Biochemist: The target is a helix-turn-helix domain-containing protein from Alphaproteobacteria.

Target sequence: MTLRSNLMTALRHEVKRWNVTQAEAAARLGISQPRLNKLVKGRFNEFRLDTLAELASKAGLTLRMTIAAPKPPPKKKRAAEKTPVAA

Starting minibinder: SLPEDNKIALQLMIQAFRWLRQAKRAGDKELVREIRSLIRQLDSILHEKDAEKAARSLRKATPKFKEIARKVAALA

This is the structural model for those sequences.
């Protein structure tokens, strides 16, 4: 629940930062415009966590779980099991 | 702890989805299957309510994650 909400917030902020039409944002994420509208409205209960993770990957969000630029860092080699100090 | 392990599992899942797209573009069907299996494993961790079980499952997923990272890196 909280994790889903946090990921939704990050996705919403990134999509708004793009400053493009909903049609273009939906195309970038590979979803329909109605589905994008639900995302922008924060309807997180209508998205599975794995769906949000996939959208986050398309949006260029990184393992740092912050509102990151769409430039994905090469995280695959630095497995997250070396967990950051943040809880 | 369960919140920290859930954050880690989610972070790994986001990376795994990125790798999935790379493997699909490369046409590597076996790697695609391996990555989807990892995503299911991570999804199961995210739905686990028992902190000790989640931690054990996360530790068990780590070797597979590392192996997939190596295979994806080899796709050039």
């Amino acid at each position: 629940m909280t994790l889903r909400s946090n990921l939704m917030t990050a996705l919403r902020h990134e999509v708004k930062r793009w400053n493009v039409t909903q049609a273009e944002a939906a195309a970038r994420l590979g979803i329909s415009q109605p589905r994008l509208n639900k995302l922008v409205k924060g309807r997180f209960n209508e998205f599975r966590l794995d769906t949000l993770a996939e959208l986050a990957s398309k949006a260029g969000l990184t393992l740092r779980m912050t509102i990151a630029a769409p430039k994905p860092p090469p995280k695959k080699k630095r497995a997250a099991e070396k967990t950051p100090v943040a809880a | 702890s369960l919140p920290e392990d859930n954050k880690i599992a989610l972070q790994l899942m986001i990376q795994a989805f990125r790798w999935l797209r790379q493997a699909k573009r490369a046409g590597d069907k076996e790697l695609v299957r391996e990555i989807r299996s990892l995503i299911r494993q991570l999804d199961s961790i995210l739905h686990e309510k028992d902190a000790e079980k989640a931690a054990r499952s996360l530790r068990k997923a780590t070797p597979k994650f590392k192996e997939i990272a190596r295979k994806v890196a080899a796709l050039a």

All structures and binding effects here are predictions from modelled interfaces, not measurements.

On the binder, helix 1's Arg18 grazes target Ser57 and Gly60, and helix 2's Leu46 rests against target Leu49. Could you tell me whether p.Arg18Glu/p.Leu46Asp tends to improve or spoil predicted binding?

Structural biologist: It tends to spoil it badly, so the starting design remains our reference. The pose shifts, with Glu18 brushing target Ser57 and Asp46 lying against target Leu49. A carboxylate beside leucine is probably costly to desolvate, though the charge reversal at 18 may also contribute.

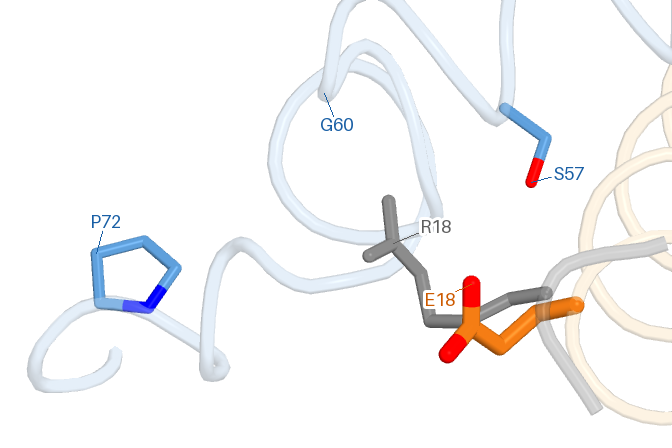
The p.Arg18Glu site, with the old side chain gray, the new one orange, and target Ser57, Gly60 and Pro72 blue. These views use one predicted model apiece and draw its polar contacts as dashes; only those that persist from model to model count as bonds in the text.

Biochemist: In binder helix 1, Phe17 covers target Ala53 and Glu54, while Trp19 has no steady partner. Does p.Phe17Asn/p.Trp19Asp favour or disfavour predicted binding?

Structural biologist: Strongly disfavours it. No reliable pose emerges. Asparagine probably cannot replace the ring's broad nonpolar surface, and losing tryptophan might disturb the binder's own fold.

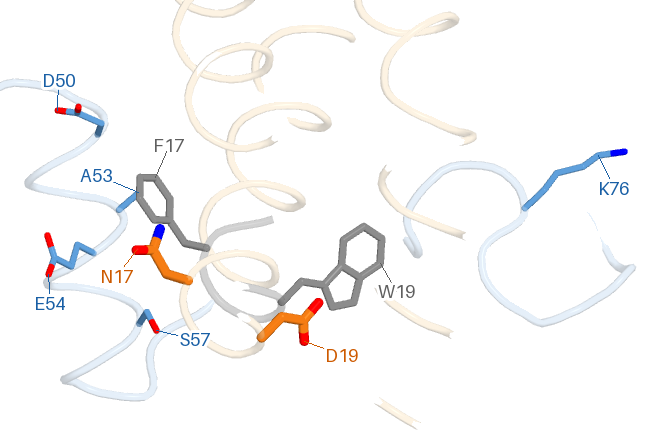
The p.Phe17Asn/p.Trp19Asp sites, with target Asp50, Ala53, Glu54 and Ser57.

Biochemist: Binder Gln11, in helix 1, lies against target Leu63 and Met65, and binder Leu46 against target Leu49. Does p.Gln11Ala/p.Leu46Ala strengthen or weaken the modelled complex?

Structural biologist: Strengthens it, and this variant becomes the reference. Ala11 has no steady contact, and Ala46 only skims target Leu3 and Leu49. However, the binder shifts, bringing its Leu2 onto target Thr2 and Leu3, and its Met13 onto target Leu49. Smaller side chains may let the helices settle better, though neither substitution can be credited alone.

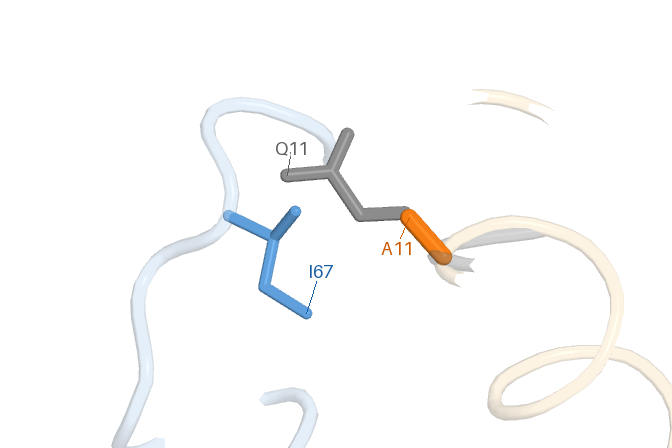
The p.Gln11Ala site and target Ile67, with the old binder overlaid on the new pose.

Biochemist: Binder Phe17 now touches target Asp50, Ala53 and Glu54, while binder Lys66, in helix 3, has no lasting contact. Is p.Phe17Arg/p.Lys66Leu expected to improve or spoil binding?

Structural biologist: To spoil it severely, leaving the binder's placement uncertain. Arginine might seem suited to those acidic neighbours, but the site probably needs a ring lying over the target's alanine.

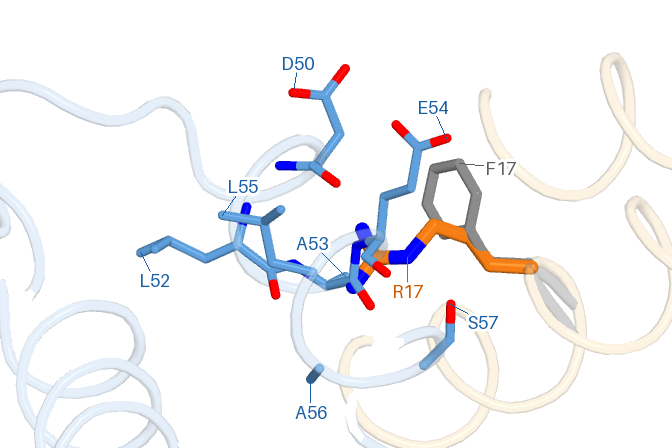
The p.Phe17Arg substitution overlaid on the earlier pose, with target Asp50, Ala53 and Glu54.

Biochemist: Neither Leu42 in binder helix 2 nor Arg59 in helix 3 steadily touches the target. Does p.Leu42Phe/p.Arg59Glu favour or disfavour computed binding?

Structural biologist: Neither, it seems, so the reference stays. The new residues make no steady target contact either, which probably explains the tolerance.

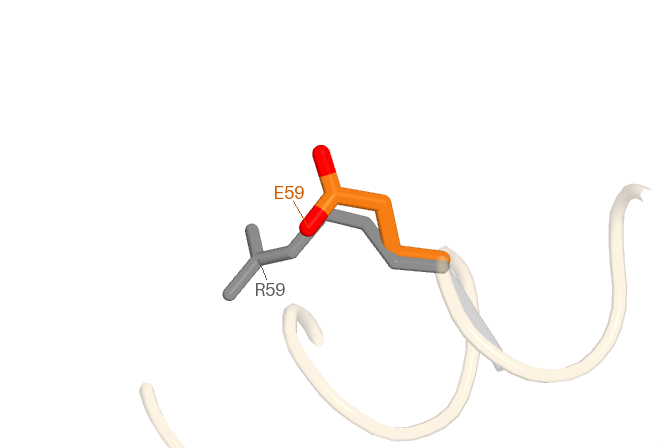
The p.Arg59Glu site, with the old binder overlaid on the new pose and no target residue close enough to draw.

Biochemist: Arg21, in binder helix 1, hydrogen-bonds to target Ser57, including its backbone, and leans on Ser57 and Lys58. His47, in binder helix 2, meets target Leu49. Does p.Arg21Phe/p.His47Arg strengthen or weaken the predicted complex?

Structural biologist: Weakens it. Phe21 keeps only the contact with target Lys58, and Arg47 scarcely reaches target Leu49. Binder Arg18 gains a backbone hydrogen bond with target Ser57, but that apparently cannot repay the lost bonds and packing.

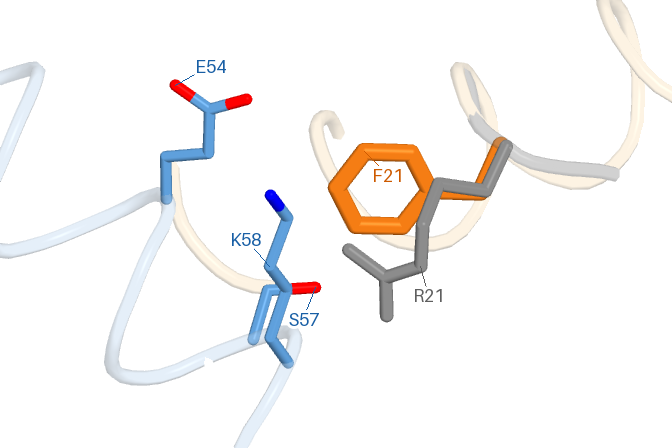
The p.Arg21Phe site, with target Glu54, Ser57 and Lys58.

Biochemist: In binder helix 1, Leu2 touches target Thr2 and Leu3, and Ile14 nestles among target Ala53, Ala56, Ser57 and Thr62. Does p.Leu2Phe/p.Ile14Glu tend to improve or spoil predicted binding?

Structural biologist: It tends to spoil it greatly, with no dependable arrangement of the chains. Burying a charge among those small, uncharged residues is the likelier problem, although the added bulk at 2 could matter.

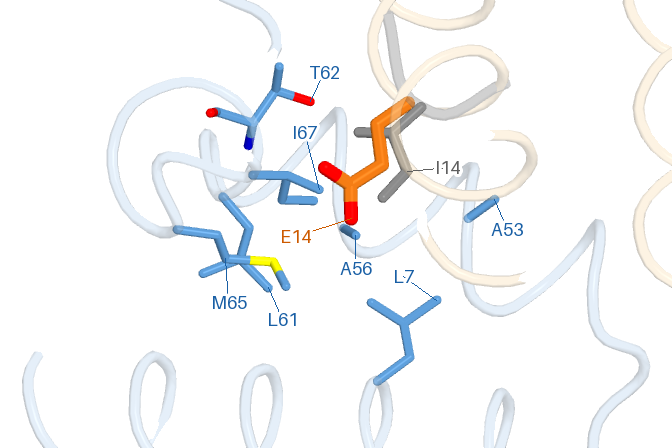
The p.Ile14Glu substitution overlaid on the earlier pose, with target Ala53, Ala56 and Thr62.

Biochemist: Ile8, in binder helix 1, has no steady partner, while Phe17 spans target Asp50, Ala53 and Glu54. Does p.Ile8Leu/p.Phe17Val favour or disfavour modelled binding?

Structural biologist: Heavily disfavours it, and the pose is unresolved. Since the change at 8 is conservative, I suspect valine is too short. Hydrophobicity alone seems insufficient at 17.

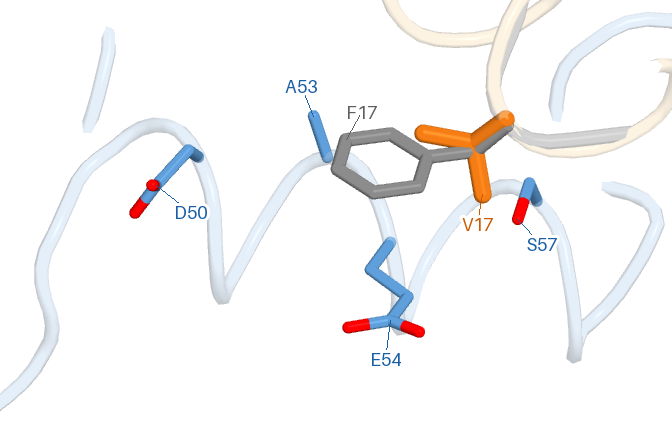
The p.Phe17Val substitution overlaid on the earlier pose, with target Asp50, Ala53 and Glu54.

Biochemist: Leu10, in binder helix 1, sits among target Leu3, Leu7 and Leu49, and binder Arg21 bonds to target Ser57. Does p.Leu10Phe/p.Arg21His strengthen or weaken the computed complex?

Structural biologist: Weakens it greatly, leaving no trustworthy contacts to read. Phenylalanine may crowd the leucine cluster, while histidine probably lacks arginine's reach.

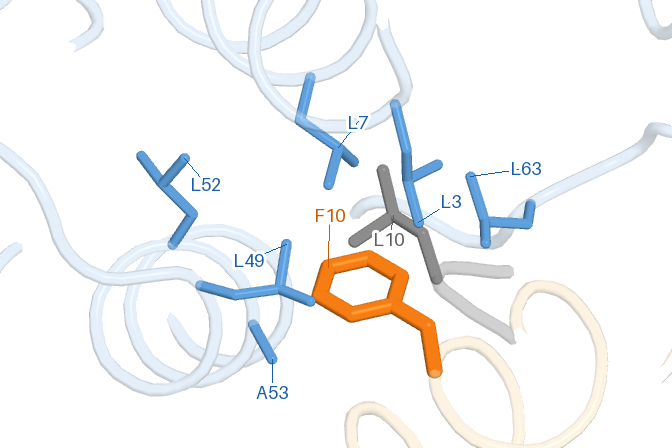
The p.Leu10Phe site, with target Leu3, Leu7 and Leu49.

Biochemist: Binder Ile14 occupies the patch around target Ala53 and Ala56, and binder Arg18 grazes target Ser57. Would you expect p.Ile14Tyr/p.Arg18Lys to improve or spoil binding?

Structural biologist: It is predicted to spoil it badly, and the binder finds no convincing position. Lysine preserves the charge at 18, so suspicion falls on tyrosine being too large for the space at 14.

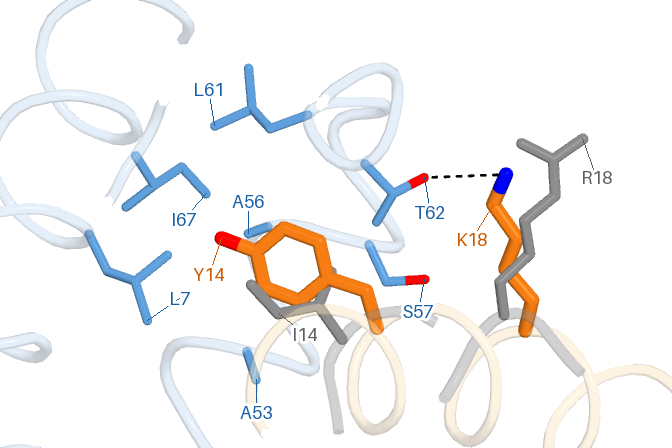
The p.Ile14Tyr/p.Arg18Lys sites, with target Ala53, Ala56, Ser57 and Leu61.

Biochemist: Binder Ile8 lacks a steady contact, whereas binder Arg21 holds target Ser57 and Lys58. Does p.Ile8Glu/p.Arg21Ile favour or disfavour predicted binding?

Structural biologist: Sharply disfavours it. In a shifted pose, Glu8 lies against target Met65 and Thr66, hydrogen-bonding to Thr66 and to the backbone of Thr66 and Ile67. Ile21 merely brushes target Ser57. The new loop bonds apparently cannot make up for arginine's, perhaps because glutamate must shed water to form them.

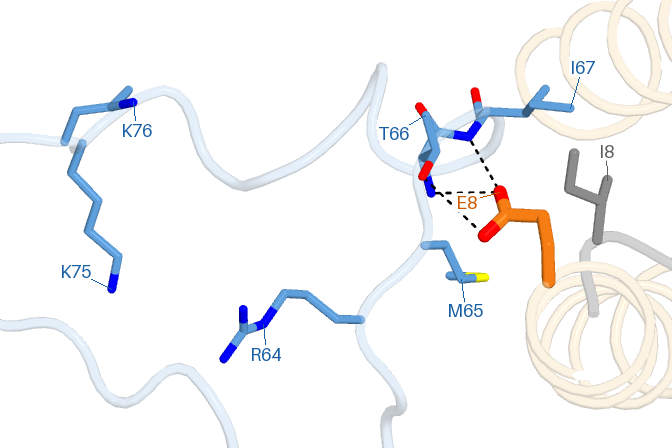
The p.Ile8Glu site, with target Met65, Thr66 and Ile67.

Biochemist: With binder Leu10 in the target's leucine cluster and binder Arg21 on target Ser57 and Lys58, does p.Leu10Ser/p.Arg21Glu strengthen or weaken the modelled complex?

Structural biologist: Weakens it severely, with no credible docking. Serine probably leaves the cluster unfilled, and glutamate cannot donate arginine's hydrogen bonds, however attractive the target's lysine looks.

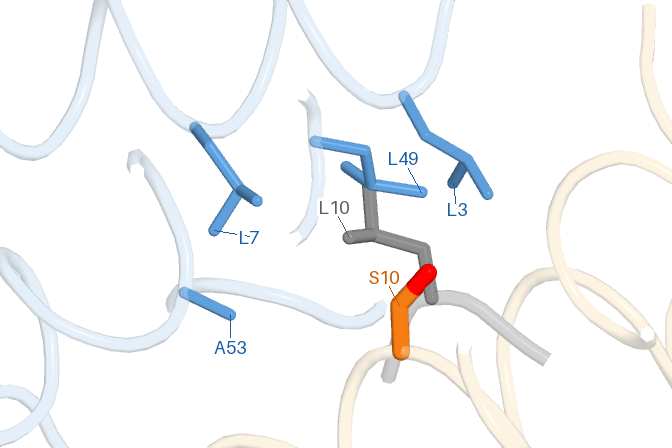
The p.Leu10Ser site, with target Leu3, Leu7, Leu49 and Ala53.

Biochemist: Binder Ile14 and Arg21 both touch target Ser57, with Ile14 also covering target Ala53 and Ala56. Does p.Ile14His/p.Arg21Glu tend to improve or spoil computed binding?

Structural biologist: It tends to spoil it greatly, and the geometry is unreliable. A polar ring may fit the alanine patch poorly, but its effect cannot be separated from losing arginine.

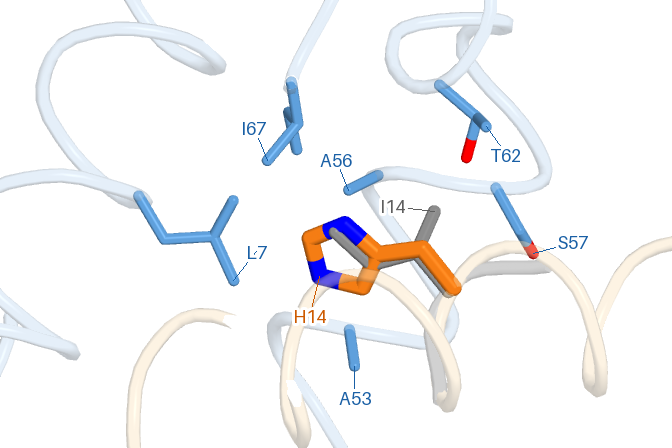
The p.Ile14His substitution overlaid on the earlier pose, with target Ala53, Ala56 and Ser57.

Biochemist: Binder Leu10 contacts target Leu3, Leu7 and Leu49, while binder Lys66 has no regular partner. Does p.Leu10Lys/p.Lys66Trp favour or disfavour predicted binding?

Structural biologist: Strongly disfavours it. No clear binding mode appears, plausibly because lysine brings a charge into the nonpolar cluster.

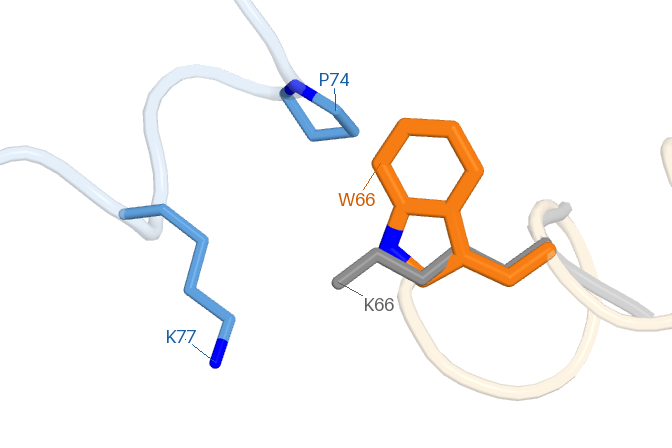
The p.Lys66Trp substitution overlaid on the earlier pose, with target Pro74 and Lys77.

Biochemist: Neither binder Ile8 nor the binder's own Ser57, in helix 3, steadily touches the target. Does p.Ile8Thr/p.Ser57Gly strengthen or weaken the modelled complex?

Structural biologist: Strengthens it, making this variant the reference. Thr8 lightly touches target Met65 and Ile67, and Gly57 has no steady contact. As the pose shifts, binder Lys7 meets target Leu3, while binder Leu2 leaves target Thr2 and Leu3. These contacts do not clearly explain the gain.

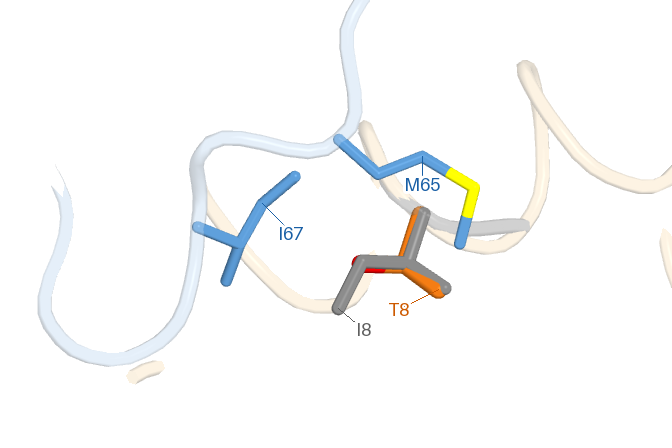
The p.Ile8Thr site and target Met65 and Ile67, with the old binder overlaid on the new pose.

Biochemist: In binder helix 1, Glu4 rests on target Ile67, and Leu10 now meets target Leu63 alongside Leu3, Leu7 and Leu49. Is p.Glu4Gln/p.Leu10Pro predicted to improve or spoil binding?

Structural biologist: To spoil it badly. The binder moves, Gln4 has no steady contact, and Pro10 retains only target Leu3. Binder Met13 leaves target Leu49, and binder Arg18 loses a hydrogen bond to the backbone of target Leu61. Proline probably both underfills the cluster and distorts the helix.

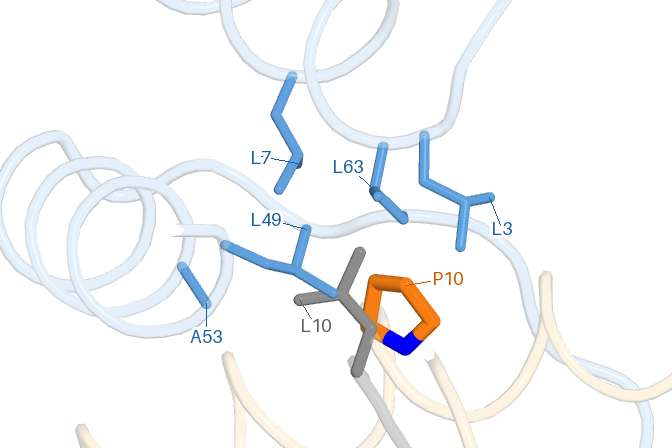
The p.Leu10Pro site, with target Leu3, Leu7, Leu49 and Leu63.

Biochemist: Which design comes out best overall?

Structural biologist: The one carrying p.Ile8Thr/p.Gln11Ala/p.Leu46Ala/p.Ser57Gly, predicted to bind far better than the start, with a confidently modelled interface.

Its sequence: SLPEDNKTALALMIQAFRWLRQAKRAGDKELVREIRSLIRQLDSIAHEKDAEKAARGLRKATPKFKEIARKVAALA

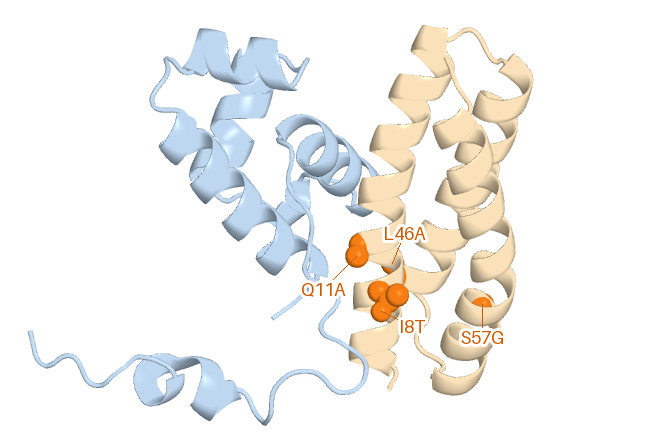
The whole final complex, with the target pale blue, the binder pale orange, and side chains that differ from the start as orange spheres.

Biochemist: What does this target want from a binder?

Structural biologist: The predictions favour an interface carried by binder helix 1. Leu10 supplies an aliphatic side chain for the target's leucine cluster, Ile14 a compact nonpolar one for target Ala53 and Ala56, and Phe17 a ring across target Asp50, Ala53 and Glu54. Binder Arg21 provides a long hydrogen-bond donor for target Ser57. In support, binder Met13 packs against target Leu49, and binder Arg18 bonds to target Leu61's backbone.

Because substitutions come in pairs, individual preferences are inferences. The predictions favour alanines at binder positions 11 and 46 together, and threonine at 8 with glycine at 57. They argue against charged, polar or aromatic residues at 10 and 14, proline at 10, giving up Phe17's ring or Arg21's hydrogen bonds, and probably an acid at 46.